The target is an OmpR/PhoB-type domain-containing protein from an unclassified Mesorhizobium, possibly a single domain of it: MSETCPCCRQPIPEIVDLTVDQSGILVRNGRFAALTRQEFSVFEDLRTAFPRMRSQEQLLTALYWDRPNEVPELKIIDVFVCKLRKKIKPLGLQIQTVWGQGYRFVPVATTGAANE

The starting antibody Fv, numbered sequentially along each chain, is the first baseline: VH: DVQLQESGPSLVKPSQTLSLTCSVTGDSVTSGTWSWIRKFPGNRLEYMGYVNIIGSTFYNPSLKSRISITRDTSKNQYYLDLNSVTTEDTATYYCANIEEGYWGQGTLVTVSA VL: DIVLTQSPATLSVTPGNSVSLSCRASQSISSELHWYQQKSHESPRLLIKYASTSVSGIPSRFSGSGSGTDFTLSINSVETEDFGMYFCQQLYSKLSTFGGGTKLEIK

Folding the sequences together gives this model.
């Protein structure tokens, strides 16, 4: 029995038509987003962790693992997520806020409507 | 009953690509996160990477330039490719679903001239 | 990388006695830790998930406790079948890591 997305109750599809360049460029459906280094790191952490939720602490650890003496306060993650959400919304991609102050990537169906 | 079975060569020459297959039965390769893990001589375990439900991959940074994990949903299999191997890559390789605690039996791969 | 330090490296015990195995993380990992048993020539066997959650089919003499950085696997009344290697694994980061293991052997 296949698992379904808790948000839309459809089978969880692969995300088709998304191209991810390691320079931080996302391309989907003839649209693109240019992410900063921090925004791209958040996006990739959430996308690769799906379906698991990632807390602010987990995201901060992932972004600053190689700079332990330069770790900013947890609230910076909310800023990166806010900026990231605005940039990926035109591509039909979403980030869900999860109770307990964490975040989760939300896949979209390969057919039907992009989430605007 | 979920079962995982590794297959592939037991001997690989230095500088070649190590390629392994994990055959999954009792579950779909698209319904979980599927990992590769290796155990070196001396019992040290190293997490190599995974492919998740939506096909996204994560790789151990120490291996990132050499590793590729892919899957074939029609065969219900996923794969490890490790490029440019050296004798330091000699290990027992496991496929696993670490969220559920399912592991294959492991396959010893020796890298030798 | 999150380092997991297991102690002791070897633990000798007479069957019937109880033991505790330690796993310490280099940073808080909440409760994102699994305990495994691996006997010679066998696959790892999941004993405890998420620090303290029991696994179906595992004898009740195995229990886990702890959160944050300090975790303990307890085995009440060790049986001869329990001898082998025990290791912990953190799942807090996407790069999962393992402890060095504790060998449980007969005294």
């Amino acid at each position: 029995m296949s698992e379904t997305c808790p948000c839309c109750r459809q089978p969880i599809p692969e995300i088709v038509d998304l191209t991810v360049d390691q320079s931080g460029i996302l391309v989907r459906n003839g649209r693109f987003a240019a992410l900063t280094r921090q925004e791209f790191s958040v996006f990739e952490d959430l996308r690769t962790a799906f379906p698991r939720m990632r807390s602010q602490e987990q995201l901060l650890t992932a972004l600053y693992w190689d700079r332990p003496n330069e770790v900013p306060e947890l609230k910076i993650i909310d800023v990166f997520v806010c900026k990231l959400r605005k940039k990926i919304k035109p591509l039909g991609l979403q980030i869900q806020t999860v109770w307990g102050q964490g975040y989760r990537f939300v896949p979209v169906a390969t057919t039907g409507a992009a989430n605007e | 009953d979920v079962q995982l079975q590794e297959s592939g060569p037991s001997l690989v020459k230095p500088s070649q690509t190590l390629s392994l297959t994990c055959s999954v039965t009792g579950d779909s390769v698209t319904s979980g996160t599927w990992s590769w893990i290796r155990k070196f001589p001396g019992n040290r375990l190293e997490y190599m990477g995974y492919v998740n439900i939506i096909g996204s991959t994560f790789y151990n940074p120490s291996l990132k330039s050499r590793i590729s994990i892919t899957r074939d949903t029609s065969k219900n299999q996923y794969y490890l490719d490790l490029n440019s191997v050296t004798t330091e890559d000699t290990a027992t390789y496991y496929c696993a679903n670490i969220e559920e605690g399912y592991w294959g039996q492991g396959t010893l791969v020796t890298v030798s001239a | 990388d999150i380092v997991l330090t297991q102690s002791p490296a070897t633990l000798s015990v007479t069957p019937g006695n109880s033991v505790s195995l330690s796993c310490r993380a280099s940073q808080s990992i909440s409760s994102e830790l699994h305990w495994y048993q691996q006997k010679s020539h066998e696959s790892p066997r999941l004993l405890i998930k998420y620090a303290s959650t029991s696994v179906s089919g595992i004898p009740s003499r195995f229990s886990g406790s702890g959160s944050g950085t300090d975790f303990t696997l307890s085995i009440n009344s060790v049986e001869t079948e329990d001898f082998g290697m025990y290791f912990c694994q953190q799942l807090y980061s996407k790069l999962s890591t393992f402890g060095g293991g504790t060998k449980l052997e007969i005294k």

All structures and effects described here are computational predictions about the binding interface, not measurements.

Problem. Is complex formation with the target favoured or disfavoured by heavy-chain E99Y?

Solution. Disfavoured, by prediction, so the baseline stands. Heavy-chain E99, in CDR-H3, forms a salt bridge with target R52. Tyrosine replaces its negative carboxylate with a bulky neutral ring. The variant cannot be placed reliably on the target, so the lost charge pairing is only a likely cause.

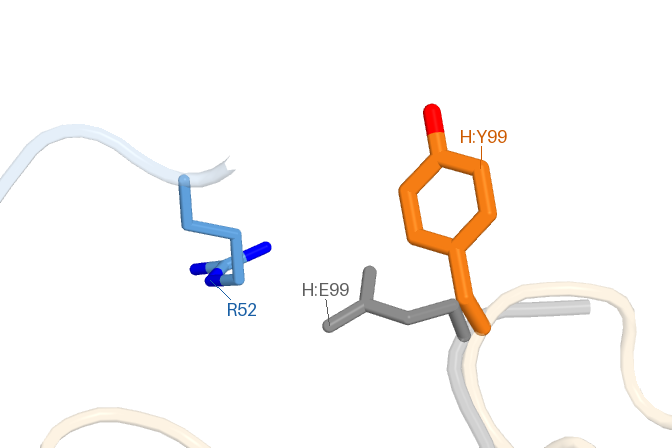
Heavy-chain E99Y is overlaid on the baseline pose near target R52, with the old side chain gray, the new one orange and target residues blue. Only one of the repeated predictions is pictured each time, with dashes for its possible hydrogen bonds; some don't hold up in repeat predictions, and the text doesn't count them.

Problem. Does the light-chain K94R variant hold on to the target more tightly?

Solution. Seemingly yes, with a large predicted gain, and it becomes the baseline. In CDR-L3, lysine and arginine both pack against target D45, form a salt bridge with it and hydrogen-bond to target T48. Arginine also comes close to the like-charged target R54, so the contacts alone do not explain the gain. Its flat guanidinium group, rich in hydrogen-bond donors, may meet D45 and T48 with better geometry.

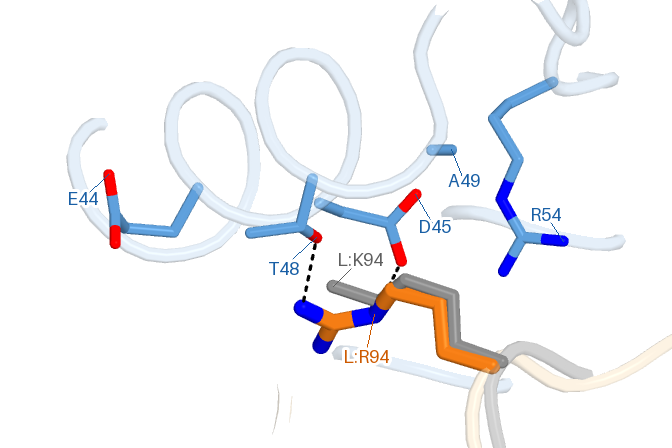
Light-chain K94R is shown with target E44, D45, T48, A49 and R54.

Problem. With light-chain R94 in place, can you tell whether heavy-chain E99Y damages the interface?

Solution. Yes, predicted binding suffers badly, and the change is dropped. The salt bridge to target R52 is again given up, and no dependable pose emerges. The improved light chain apparently cannot make up for losing this acid.

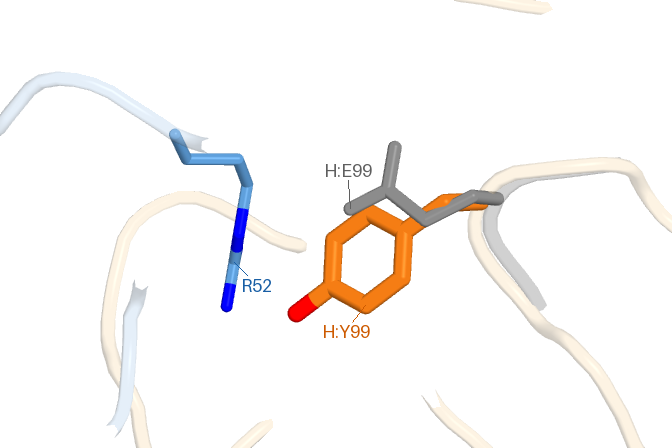
Heavy-chain E99Y is overlaid on the baseline pose beside target R52.

Problem. Does light-chain S93E favour or disfavour complex formation?

Solution. Neither; predicted formation is essentially unaffected, and the serine stays. This CDR-L3 residue only grazes target R54, whereas glutamate forms a salt bridge with it. The new pairing may only just repay the cost of drawing two charged groups away from water.

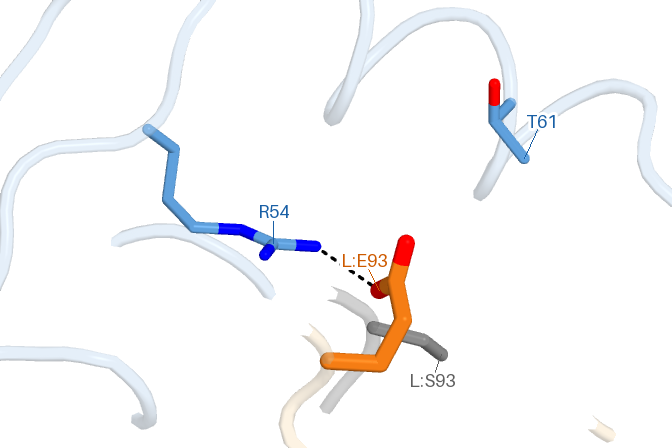
Light-chain S93E is shown with target R54 and T61.

Problem. Does the light-chain R94P variant grip the target more tightly?

Solution. Seemingly not; its predicted grip loosens sharply, and it is set aside. Proline can reproduce neither arginine's salt bridge to target D45 nor its hydrogen bond to target T48. Its ring also constrains the backbone and may distort CDR-L3, though the modelled complex is too uncertain to show this.

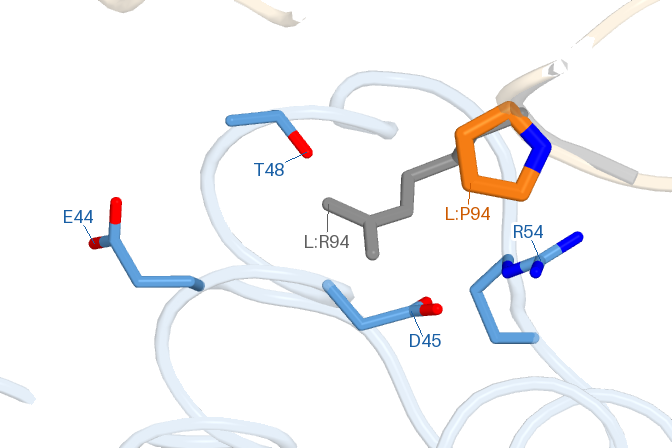
Light-chain R94P is overlaid on the baseline pose near target E44, D45, T48 and R54.

Problem. Would heavy-chain I54V damage the interface?

Solution. Yes, predicted binding suffers, so isoleucine is kept. In the baseline, this CDR-H2 residue lies against a hydrophobic patch of target I15, F50 and F105. Valine keeps I15 and F50 but trades F105 for P107. One carbon smaller, it probably fills the patch less completely.

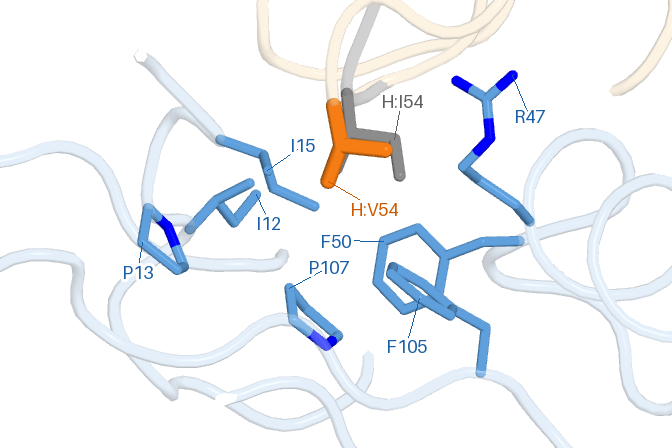
Heavy-chain I54V is shown with target residues including I15, F50, F105 and P107.

Problem. Is complex formation favoured or disfavoured by light-chain R94Y?

Solution. Strongly disfavoured in the prediction, leaving the baseline unchanged. Arginine pairs with target D45 and hydrogen-bonds to target T48, while the tyrosine variant finds no convincing binding position. Tyrosine can donate a hydrogen bond, but its rigid, uncharged ring is probably a poor fit for this acidic site.

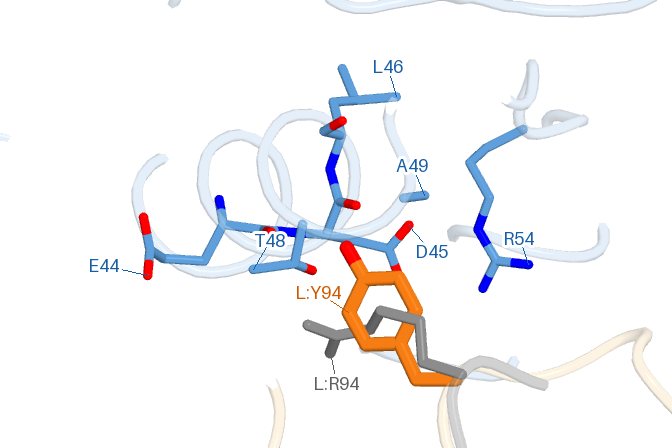
Light-chain R94Y is overlaid on the baseline pose near target E44, D45, T48 and R54.

Problem. Does the heavy-chain I53D variant hold the target more tightly?

Solution. Seemingly not; the predicted hold is far weaker, and the change is discarded. Heavy-chain I53, in CDR-H2, rests on target I12 and P51. Aspartate would put a charge against these nonpolar side chains, which cannot replace the water it sheds. This remains an inference, since the variant's placement is unreliable.

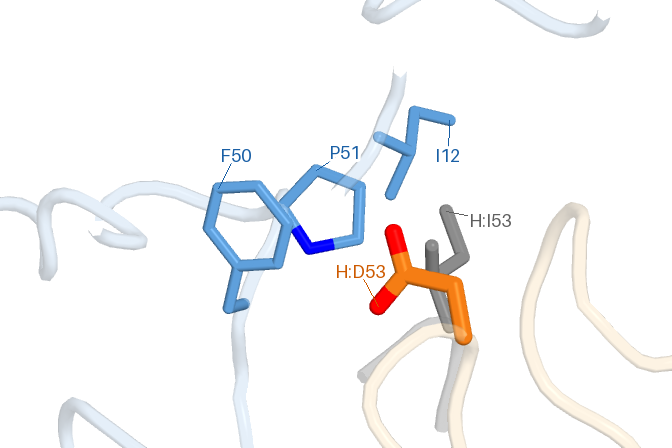
Heavy-chain I53D is overlaid on the baseline pose near target I12, F50 and P51.

Problem. Can you tell whether light-chain Y92W damages the interface?

Solution. No, it is predicted to benefit binding, and it joins the baseline. The backbone of this CDR-L3 residue hydrogen-bonds to target R54 and Q58 with either side chain. Tyrosine packs only against Q58, while tryptophan also covers target E57 and T61. The broader ring probably helps by burying more of this helix, whose polar residues also offer carbon surface.

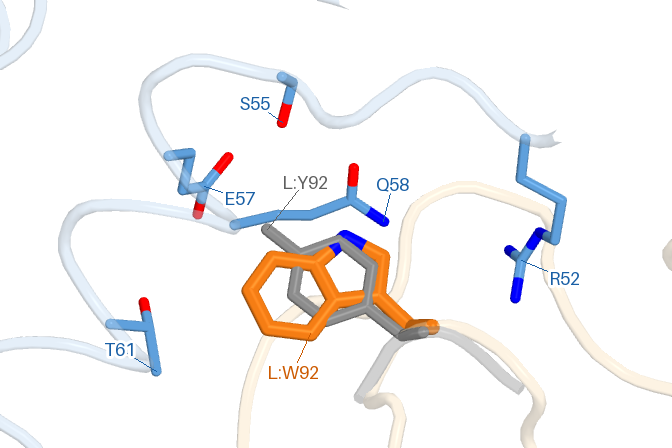
Light-chain Y92W is shown with target R52, S55, E57, Q58 and T61.

Problem. Does light-chain R94E favour or disfavour formation of the complex?

Solution. It is predicted to disfavour it heavily, so arginine remains. The change puts a negative charge where a positive one pairs with target D45, and no trustworthy pose results. Repulsion from D45, and perhaps the neighbouring target E44, plausibly outweighs any attraction to target R54.

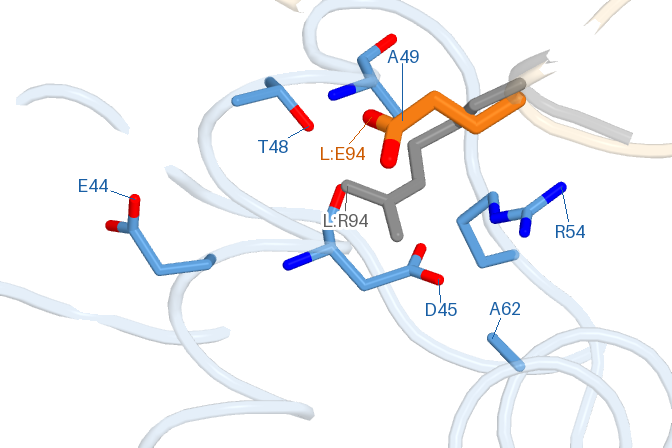
Light-chain R94E is overlaid on the baseline pose near target E44, D45, T48 and R54.

Problem. Does the heavy-chain S56Q variant hold on to the target more firmly?

Solution. Seemingly not; its predicted grip is much looser, and it is not adopted. Heavy-chain S56, in CDR-H2, hydrogen-bonds to target R47 and sits against both R47 and T48. Glutamine can also form hydrogen bonds, but it may be too long for the space. The variant's pose is too doubtful to confirm any crowding.

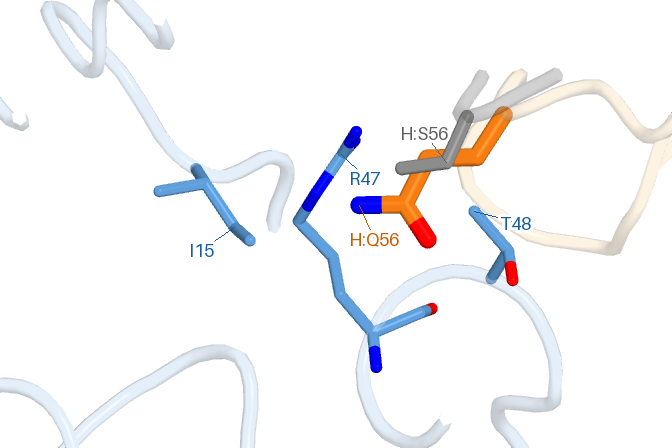
Heavy-chain S56Q is shown with target I15, R47 and T48.

Problem. Would light-chain R94N harm the interface?

Solution. Yes, binding is expected to suffer, and the baseline stands. Asparagine hydrogen-bonds to target D45 and T48, but loses arginine's salt bridge and packing with D45. The backbone hydrogen bond from light-chain L91 to target R52 also disappears. Removing the positive charge near target R54 apparently does not offset these losses.

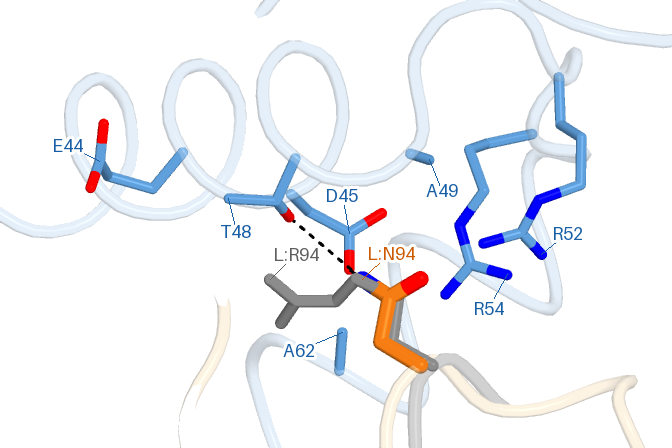
Light-chain R94N is shown with target residues including D45, T48, R52 and R54.

Problem. Is complex formation favoured or disfavoured by heavy-chain T57I?

Solution. Neither; the prediction hardly moves, so threonine is retained. Both side chains at this CDR-H2 position merely brush target T48. Extra hydrophobicity probably has little to offer where there is so little target surface to cover.

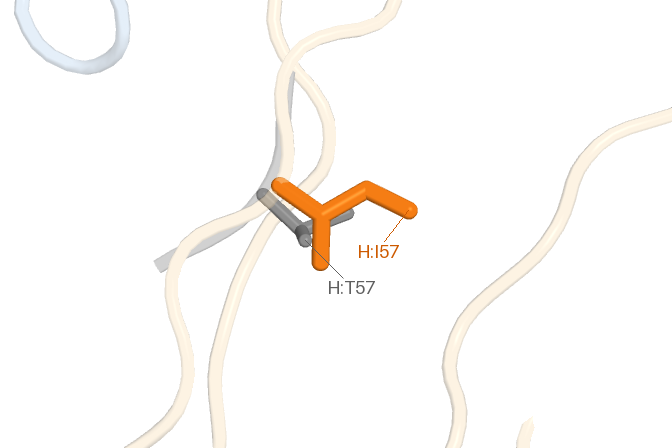
Heavy-chain T57I is shown with no target residue close enough to be drawn.

Problem. Does the heavy-chain N52S variant cling to the target more tightly?

Solution. Seemingly not; predicted binding falls steeply, and the change is dropped. Heavy-chain N52, in CDR-H2, hydrogen-bonds to the backbone of target R47, T48 and F50, where a helix gives way to a loop. Serine's shorter side chain, with a lone hydroxyl, probably cannot sustain the network that the amide makes. The variant yields no reliable complex to inspect.

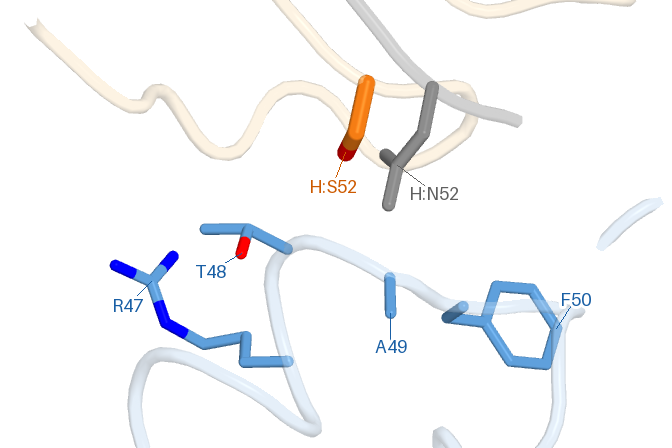
Heavy-chain N52S is shown with target R47, T48, A49 and F50.

Problem. Can you tell whether heavy-chain S56A damages the interface?

Solution. No, predicted binding benefits, and this becomes the baseline. Alanine gives up serine's hydrogen bond to target R47 but still packs against R47 and T48. No new contact explains the gain. Taken with the glutamine result, it suggests a snug site where a methyl group fits well and a hydroxyl costs more to bury than its hydrogen bond returns.

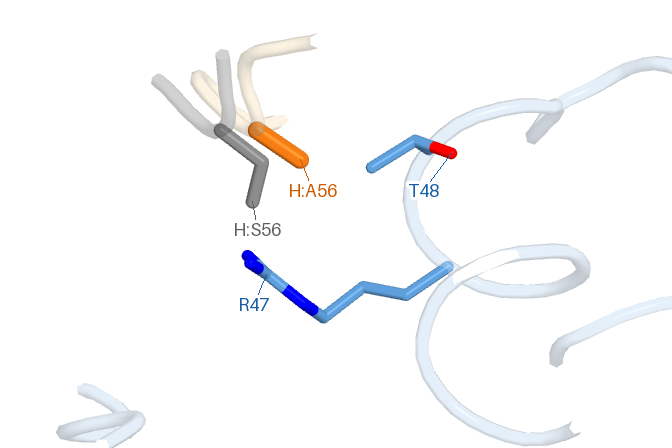
Heavy-chain S56A is shown with target R47 and T48.

Problem. On the baseline that now includes heavy-chain A56 and light-chain W92 and R94, does heavy-chain E99Y favour or disfavour complex formation?

Solution. Formation is predicted to be disfavoured, so glutamate stays. This time tyrosine can be placed, hydrogen-bonding to target R52 and packing against it, while heavy-chain T30 gains a contact with target E3. These apparently do not replace the salt bridge. The same direction on each baseline suggests that R52 prefers an acidic partner here.

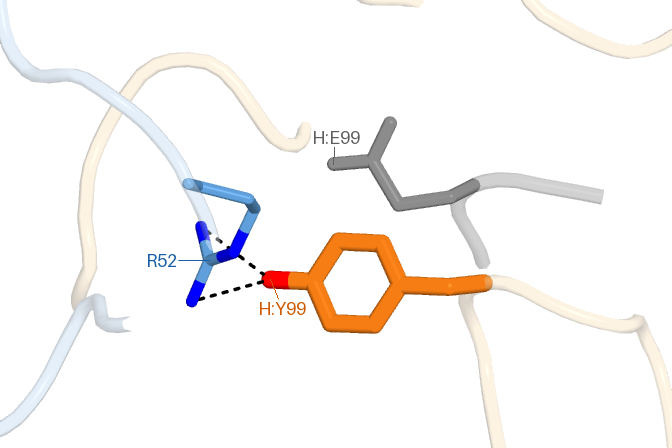
Heavy-chain E99Y is shown with target R52.

Problem. Does the light-chain Q27H variant hold on to the target more tightly?

Solution. Seemingly not; its predicted grip stays similar, and the change is not carried forward. Glutamine at this CDR-L1 position scarcely reaches target T61, whereas histidine packs against it. The added contact probably lies too far toward the rim to matter much.

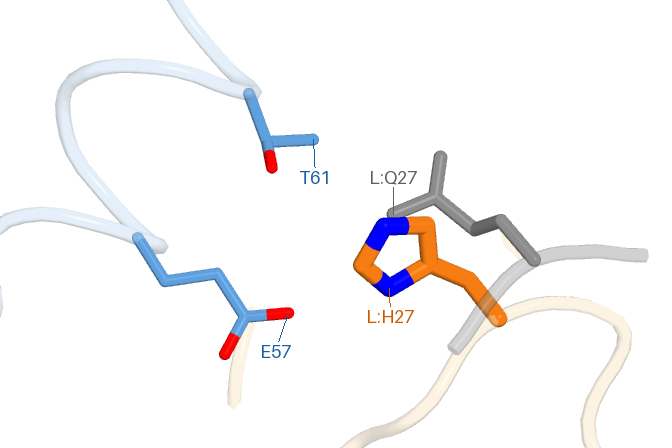
Light-chain Q27H is shown with target E57 and T61.

Problem. Would light-chain R94T damage the interface?

Solution. Yes, binding is predicted to suffer, and arginine is kept. Threonine hydrogen-bonds to target D45 and R54, but loses the salt bridge and packing with D45 and the hydrogen bond to target T48. A new contact between heavy-chain P61 and target W65 does not make up the difference. Like asparagine, it seems to preserve the pose while lacking arginine's reach and charge.

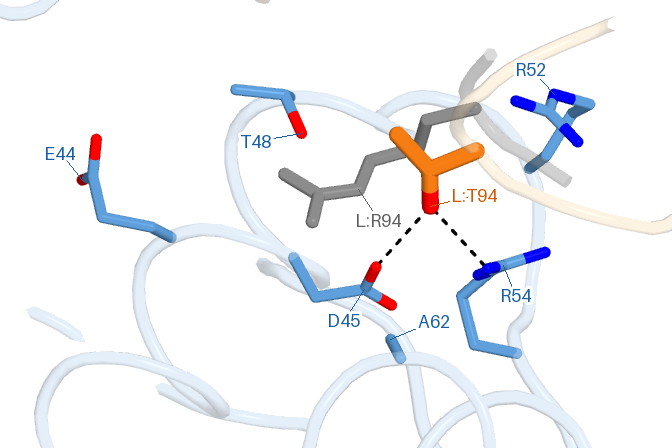
Light-chain R94T is shown with target residues including D45, T48, R52 and R54.

The best design overall combines light-chain Y92W/K94R with heavy-chain S56A. It has a confidently modelled interface and is predicted to bind far better than the starting antibody.

Its sequence is: VH: DVQLQESGPSLVKPSQTLSLTCSVTGDSVTSGTWSWIRKFPGNRLEYMGYVNIIGATFYNPSLKSRISITRDTSKNQYYLDLNSVTTEDTATYYCANIEEGYWGQGTLVTVSA VL: DIVLTQSPATLSVTPGNSVSLSCRASQSISSELHWYQQKSHESPRLLIKYASTSVSGIPSRFSGSGSGTDFTLSINSVETEDFGMYFCQQLWSRLSTFGGGTKLEIK

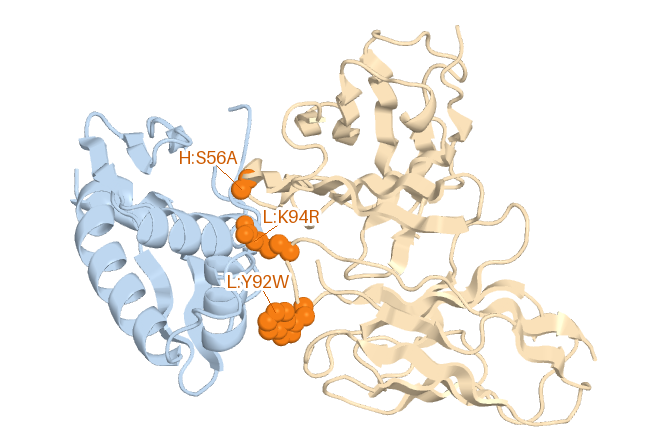
The final complex is shown with the target pale blue, the binder pale orange and the side chains that differ from the start as orange spheres.

Against this target, the predictions favour a binder that grips the helix carrying D45, R47 and T48, the loop after it and the nearby helix carrying Q58. In the light chain, they favour arginine at 94, facing target D45 and T48. Lysine's weaker showing suggests that shape matters as well as charge. At light-chain 92 they favour the broad ring of tryptophan across target E57, Q58 and T61.

In the heavy chain, they favour asparagine at 52 to bond to the target backbone, and isoleucines at 53 and 54 to cover the nonpolar surface around target F50, P51 and F105. Heavy-chain 56 does best with a small, nonpolar alanine against target R47 and T48, and heavy-chain 99 with glutamate opposite target R52. Heavy-chain Y50 also packs and hydrogen-bonds at target T48, though no variant tests its contribution.

The predictions argue against neutral or acidic residues at light-chain 94. In the heavy chain, they argue against shortening 52 or 54, putting an acid at 53, lengthening 56 or trading the charge at 99 for a ring. The changes tried at light-chain 27 and 93 and heavy-chain 57 make little predicted difference, even when they add a contact.